Student: The target is proteasome assembly chaperone 4 from Dryophthorinae, possibly just one domain: MVIKSTNPKIEFVPPETKLHAFFDVISEKKIIFQVIKMQSSVMIFVNNQDVMNCDNIVMAMKTRFSDTPCSTTLMGNLTELVGNNIASRLSKKLEKPVYLSFNLDDDKVLVPLVEERLFQEIQQSPECF

The starting design is a 63-residue minibinder: MSRIEEILERAMERFKEKYGIDVDAPFSADVFISFIDFLSREEGLSLSEIEEAVAILLSRRRN

Backbone model:
Amino acid sequence: MVIKSTNPKIEFVPPETKLHAFFDVISEKKIIFQVIKMQSSVMIFVNNQDVMNCDNIVMAMKTRFSDTPCSTTLMGNLTELVGNNIASRLSKKLEKPVYLSFNLDDDKVLVPLVEERLFQEIQQSPECF
Amino acid sequence: MSRIEEILERAMERFKEKYGIDVDAPFSADVFISFIDFLSREEGLSLSEIEEAVAILLSRRRN
């Protein structure tokens, strides 16, 4: 996965320690998760293998006015709140701001299973978030 | 315009010149990750500076 080069003449080396990528097959669809851990926040991409895009990004963070993190759409023209709600729950769990690009259709069977898988990964590998 | 904002503007132009990819247009997660790496390697930003740059970039694209 990591492009391994220490030669300073090579221009393109992905950050090795900031990216965590995994996948699972959920409801017969390959779901791809990509996580970028930053200094005080985390960015998460969720895509179906057949559609690899970033049509939307929402952000959730705790404010001093509520224990429930607030979310807002930063990019995209979303009419659905699925990504916003997932980002809010993630931000509460991780206790930091979360940027989420959730690029799956609002399938009432698939979406809860995908969210569950993501929370499972947080529990198994918390250092990656 | 802040220092990080200036660096972000320059990085977007340089990334487009080098790879032919406009990060102002819709992009894939892989392109975004490549741009984050570009900020680190080519502009020398720390993780906290990258975090600030991402916040600025995404705030600008909000409709």

Where do they meet?

Tutor: The binder's second and third helices and a loop cover target strands bearing L19, I36, F45 and L74, plus loops around Q39 and C54. Every structure and binding effect here is a computed prediction, not a measurement. Edited positions are the binder's; the residues they touch are the target's.

Student: The opening round changes A to P at position 29, which rests on F45, and I to T at position 56, which has no steady contact. Would binding differ?

Tutor: Essentially no, by prediction, so the starting design stays the incumbent. Proline adds M52 and N53 to no evident benefit.

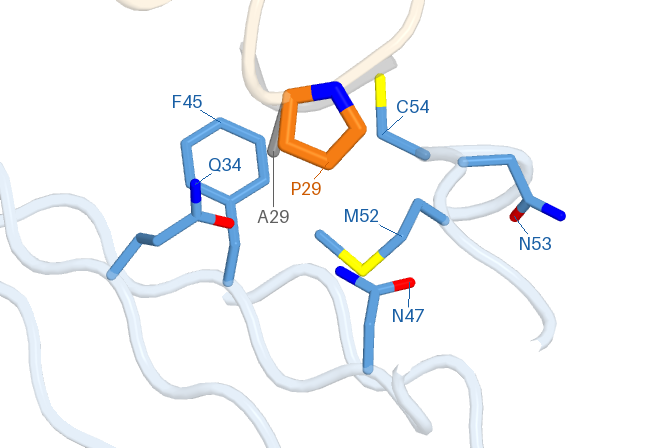
A to P at position 29 near target F45, M52 and N53, with the old side chain gray, the new orange and target residues blue. Dashes in these pictures mark polar contacts in a single prediction; the discussion ignores those that don't recur across predictions.

Student: Is F to L at position 32, which sits against M43 and F45, harmful or helpful?

Tutor: Roughly neutral in the model, and not kept. Leucine reaches both partners, suggesting this greasy patch needs no ring.

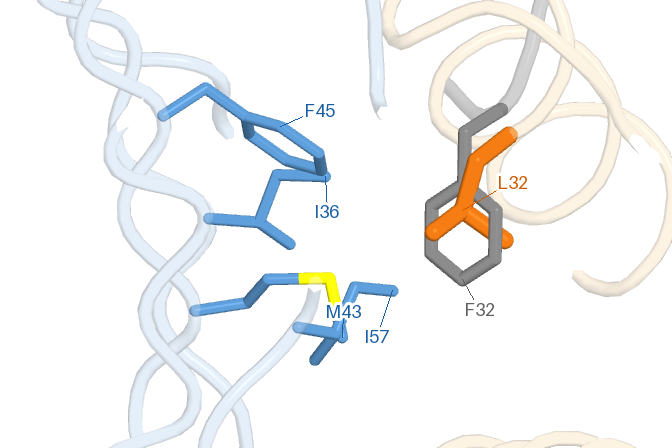
F to L at position 32, with target M43 and F45.

Student: Does D to Y at position 37, which grazes P15, weaken or strengthen binding?

Tutor: Neither; predicted binding is steady, and the incumbent stands. Tyrosine meets L19 and hydrogen-bonds to its backbone, but extra contacts need not pay.

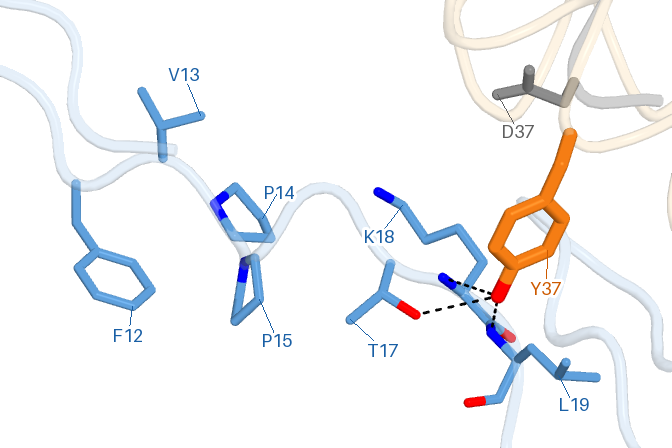
D to Y at position 37, with target P15 and L19.

Student: Next is F to W at position 27, which lies against C54 and shares a backbone hydrogen bond with it. Does this variant hold on more tightly?

Tutor: Yes, far more tightly by prediction; it becomes the incumbent. Tryptophan stays on C54, though without that bond, and binder D37, I50 and R62 gain contacts. The larger ring may seat the whole binder better.

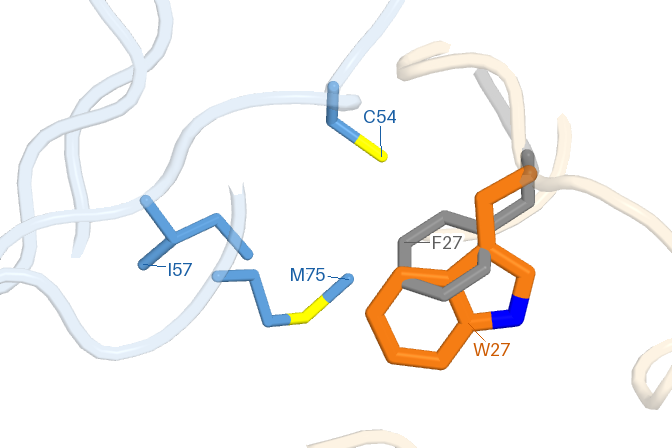
F to W at position 27, with target C54, I57 and M75.

Student: Now come L to V at position 8, outside the interface; I to V at position 33, on L19, Q34, I36 and F45; and L to S at position 47, on K18, M38 and Q39. Is binding worse or better?

Tutor: Predicted to be better, and all three carry forward. Valine 33 loses only L19. Serine touches E16 and bonds to Q39's backbone, while binder S48 also bonds to Q39. A small polar residue may suit these polar loops, but no edit is isolated.

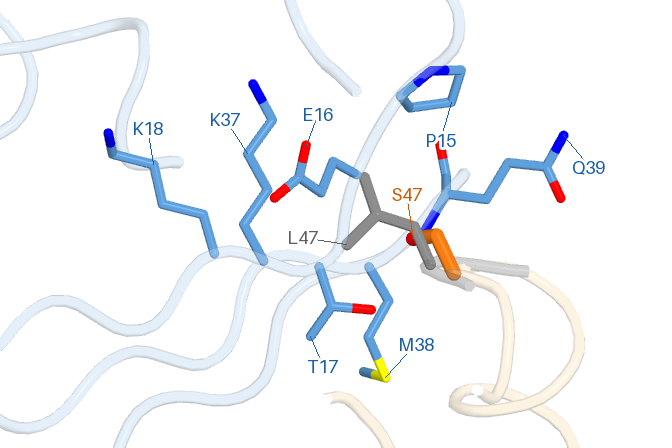
L to S at position 47, with target E16, M38 and Q39.

Student: How do S to M at position 47, on E16 and Q39, and R to L at position 61, on M75, change affinity?

Tutor: They lower predicted affinity and are dropped. Leucine keeps M75 and methionine adds K37 and M38, but binder positions 47 and 48 lose hydrogen bonds to Q39, perhaps a poor trade.

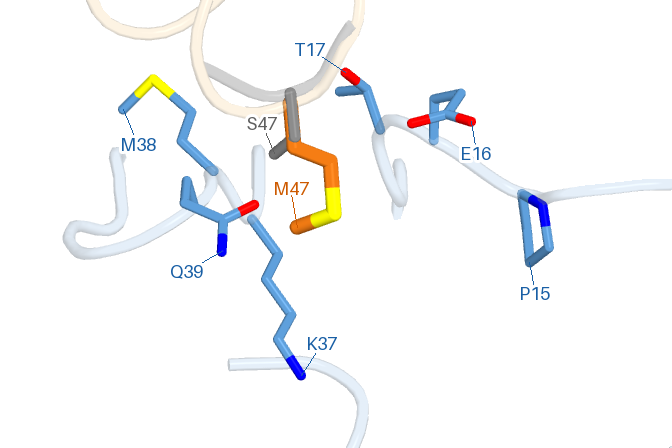
S to M at position 47, with target E16, K37 and Q39.

Student: Take S to W at position 28, which brushes M52 and C54, and E to L at position 51, which hydrogen-bonds to Q39, S40 and S41. Would binding differ?

Tutor: Yes, it is predicted to be far weaker, with no reliable placement of the binder. Leucine cannot accept those hydrogen bonds, though the bulky tryptophan may share the blame.

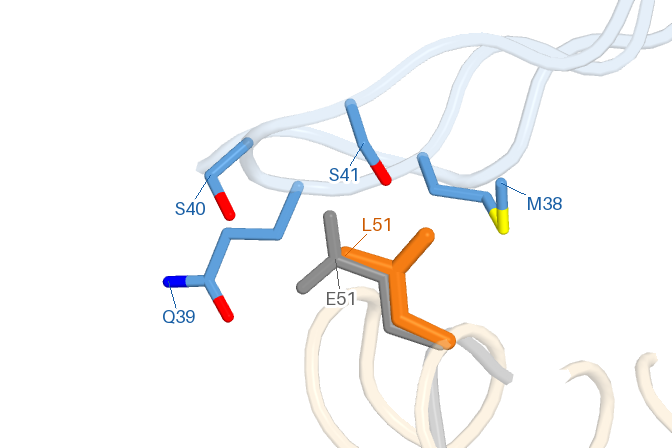
E to L at position 51, overlaid on the earlier pose beside target Q39, S40 and S41.

Student: What about F to L at position 32, on I36, M43 and F45; E to M at position 51, bonded to that same loop; and R to L at position 61, on M75? Harmful or helpful?

Tutor: Very harmful in the model, and the pose is again uncertain. Losing the glutamate is the shared suspect, although leucine 61 also appeared in an earlier setback.

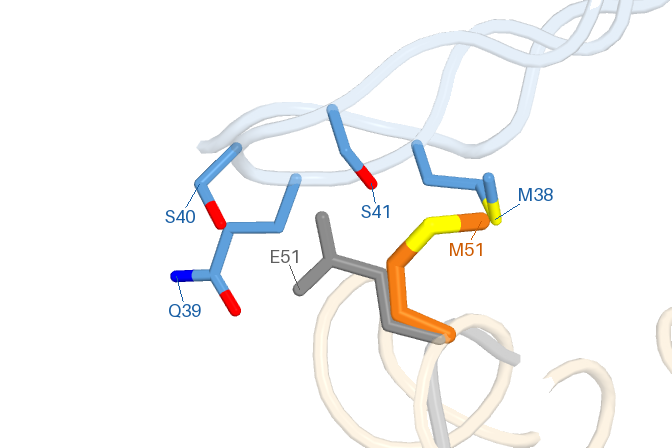
E to M at position 51, overlaid on the earlier pose beside target M38 through S41.

Student: Do S to D at position 47, bonded to Q39, and R to L at position 62, which touches L74 and M75 and bonds to L74's backbone, weaken or strengthen binding?

Tutor: They greatly weaken predicted binding. Aspartate bonds to T17's backbone instead, putting negative charge near E16, and leucine hardly reaches the target. Both ends of the third helix probably suffer.

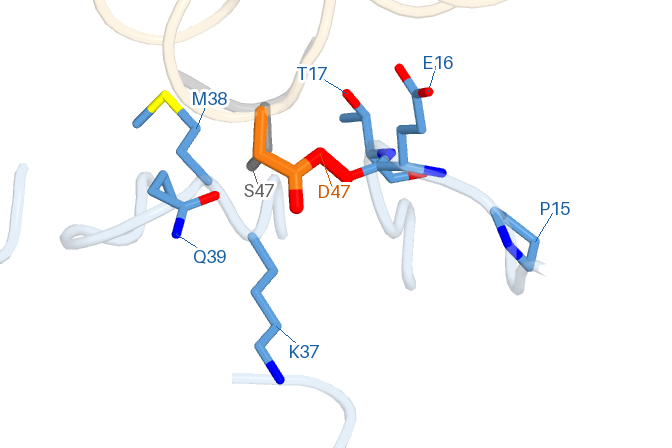
S to D at position 47, with target E16, T17 and Q39.

Student: With D to N at position 30, which skims Q34 and M52, does the binder hold on more tightly?

Tutor: Seemingly not; its modelled grip stays similar, so the incumbent remains. Asparagine bonds to Q34, which may merely replace a bond to water.

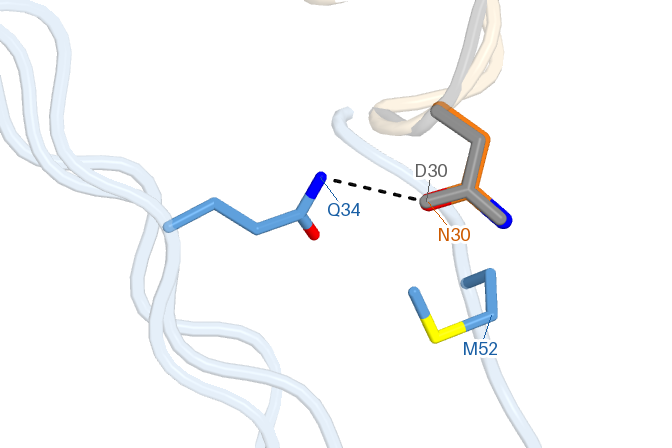
D to N at position 30, with target Q34 and M52.

Student: Is binding worse or better with S to Q at position 28, brushing M52 and C54, and L to I at position 58, on Y99?

Tutor: Better, by prediction, making a new incumbent. Glutamine stays peripheral, while isoleucine touches I57, L74, M75 and Y99. Its branching may fit that hydrophobic cluster, though the credit cannot be separated.

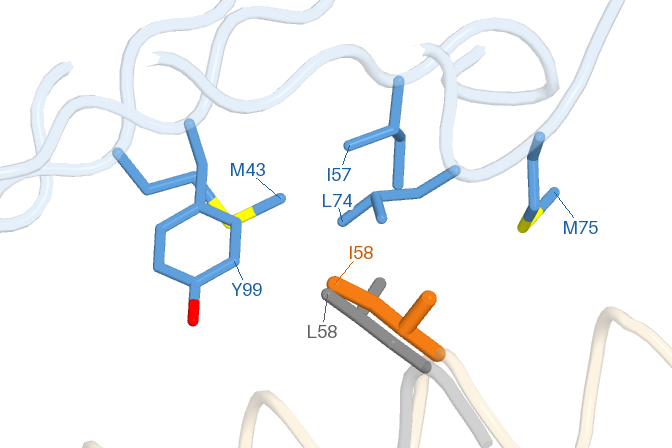
L to I at position 58, with target I57, L74, M75 and Y99.

Student: Next are L to I at position 45, without steady contact; S to N at position 47, bonded to Q39; and R to K at position 62, on L74 and M75. How does affinity change?

Tutor: Predicted affinity falls sharply. Asparagine bonds to E16 and T17 instead, and binder S48 and E51 also lose bonds to Q39. Lysine keeps L74 but loses M75. Polarity and charge alone seem insufficient without the right geometry.

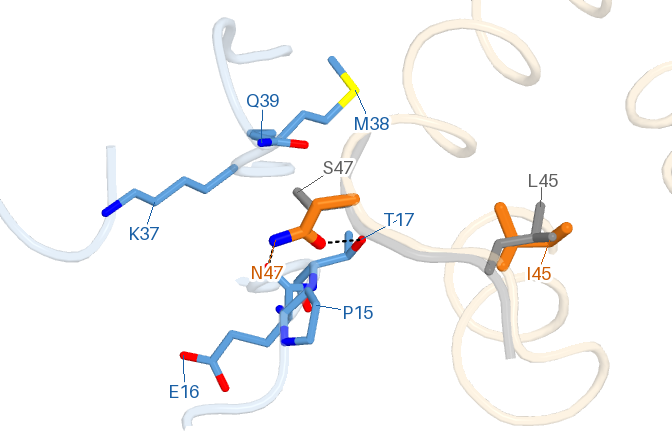
S to N at position 47 and L to I at position 45, with target E16, T17 and Q39.

Student: Consider Q to L at position 28 and D to N at position 30, both skimming M52, with S to I at position 40, grazing T17. Would binding differ?

Tutor: Essentially no, the model says, and none is kept. Isoleucine settles against T17 and L19; the other two remain marginal, probably too loosely placed to matter.

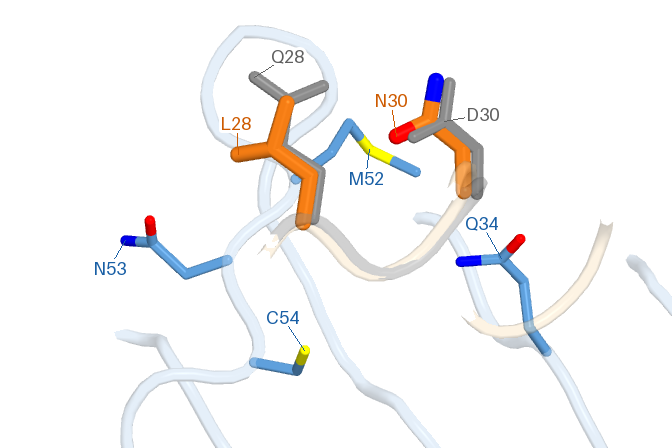
Q to L at position 28 and D to N at position 30, with target Q34, M52 and C54.

Student: Are Q to A at position 28, skimming M52 through C54, and S to P at position 47, bonded to Q39, harmful or helpful?

Tutor: Harmful, as computed, so both are dropped. Alanine meets M52 and proline adds P15 and M38, but proline cannot donate a hydrogen bond. Binder positions 47 and 48 again lose bonds to Q39, a plausible cause.

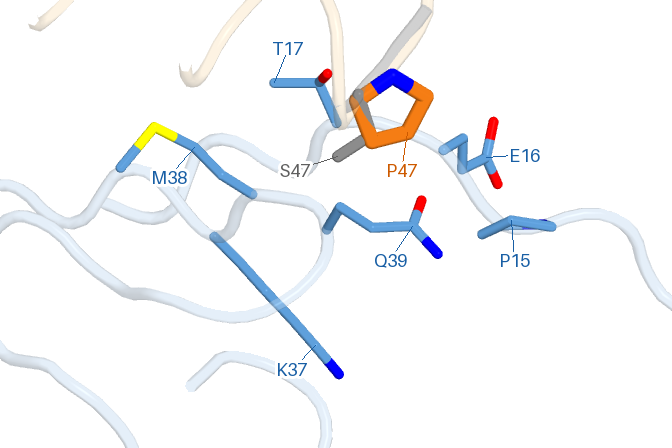
S to P at position 47, with target P15, M38 and Q39.

Student: Do D to E at position 24, without steady contact, and D to N at position 30, skimming Q34 and M52, weaken or strengthen binding?

Tutor: They strengthen predicted binding and join the incumbent. Asparagine and binder Q28 now rest on M52, and binder A29 on C54. Since asparagine was neutral before and glutamate 24 has no steady partner, the contacts leave the gain largely unexplained.

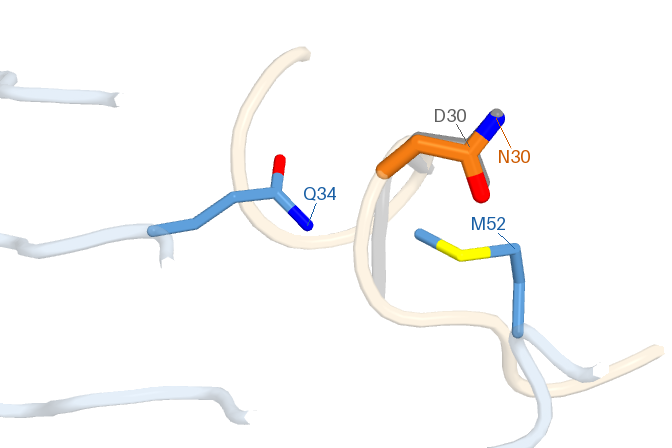
D to N at position 30, with target Q34 and M52.

Student: With S to I at position 47, bonded to Q39, and E to V at position 51, bonded to Q39, S40 and S41, does the binder hold on more tightly?

Tutor: Seemingly not; its predicted grip loosens drastically, and no dependable pose emerges. Neither new side chain can hydrogen-bond, probably leaving that target loop unsatisfied.

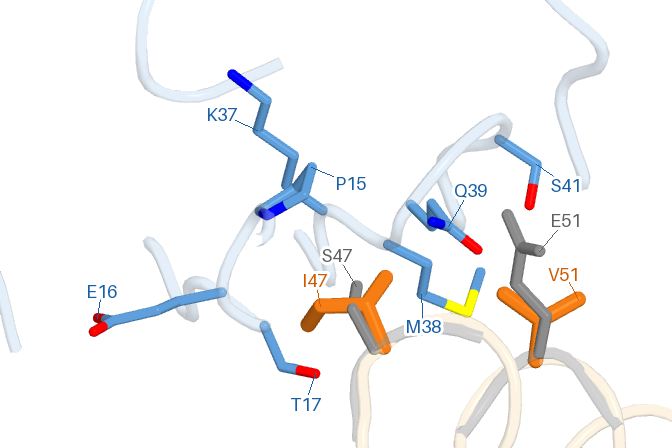
E to V at position 51 and S to I at position 47, overlaid on the earlier pose beside target E16, Q39 and S41.

Student: Which design comes out best?

Tutor: The incumbent carrying V8, E24, W27, Q28, N30, V33, S47 and I58, predicted to bind far better than the start: MSRIEEIVERAMERFKEKYGIDVEAPWQANVFVSFIDFLSREEGLSSSEIEEAVAILISRRRN

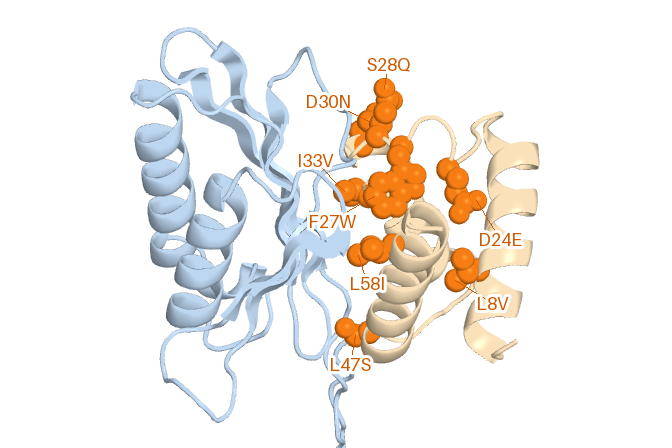
The final complex, with the target pale blue, the binder pale orange and side chains differing from the start as orange spheres.

Student: So what does this target want?

Tutor: The predictions favor tryptophan at binder position 27, against target C54 and M75, the clearest single gain. They favor hydrophobic side chains at 32 and 33 over target I36 and F45, and at 58 among target L74, M75 and Y99. The target's Q39 to S41 loop appears to want hydrogen bonds from serine 47 and glutamate 51. Arginines seem worth keeping at 61, which finally forms a salt bridge with target D55, and at 62, bonded to target L74's backbone.

They disfavor hydrophobic residues at 51 and replacements for serine 47 or either arginine, though all those edits came with others. Simply adding contacts at binder positions 29, 37 or 40 brings no predicted gain.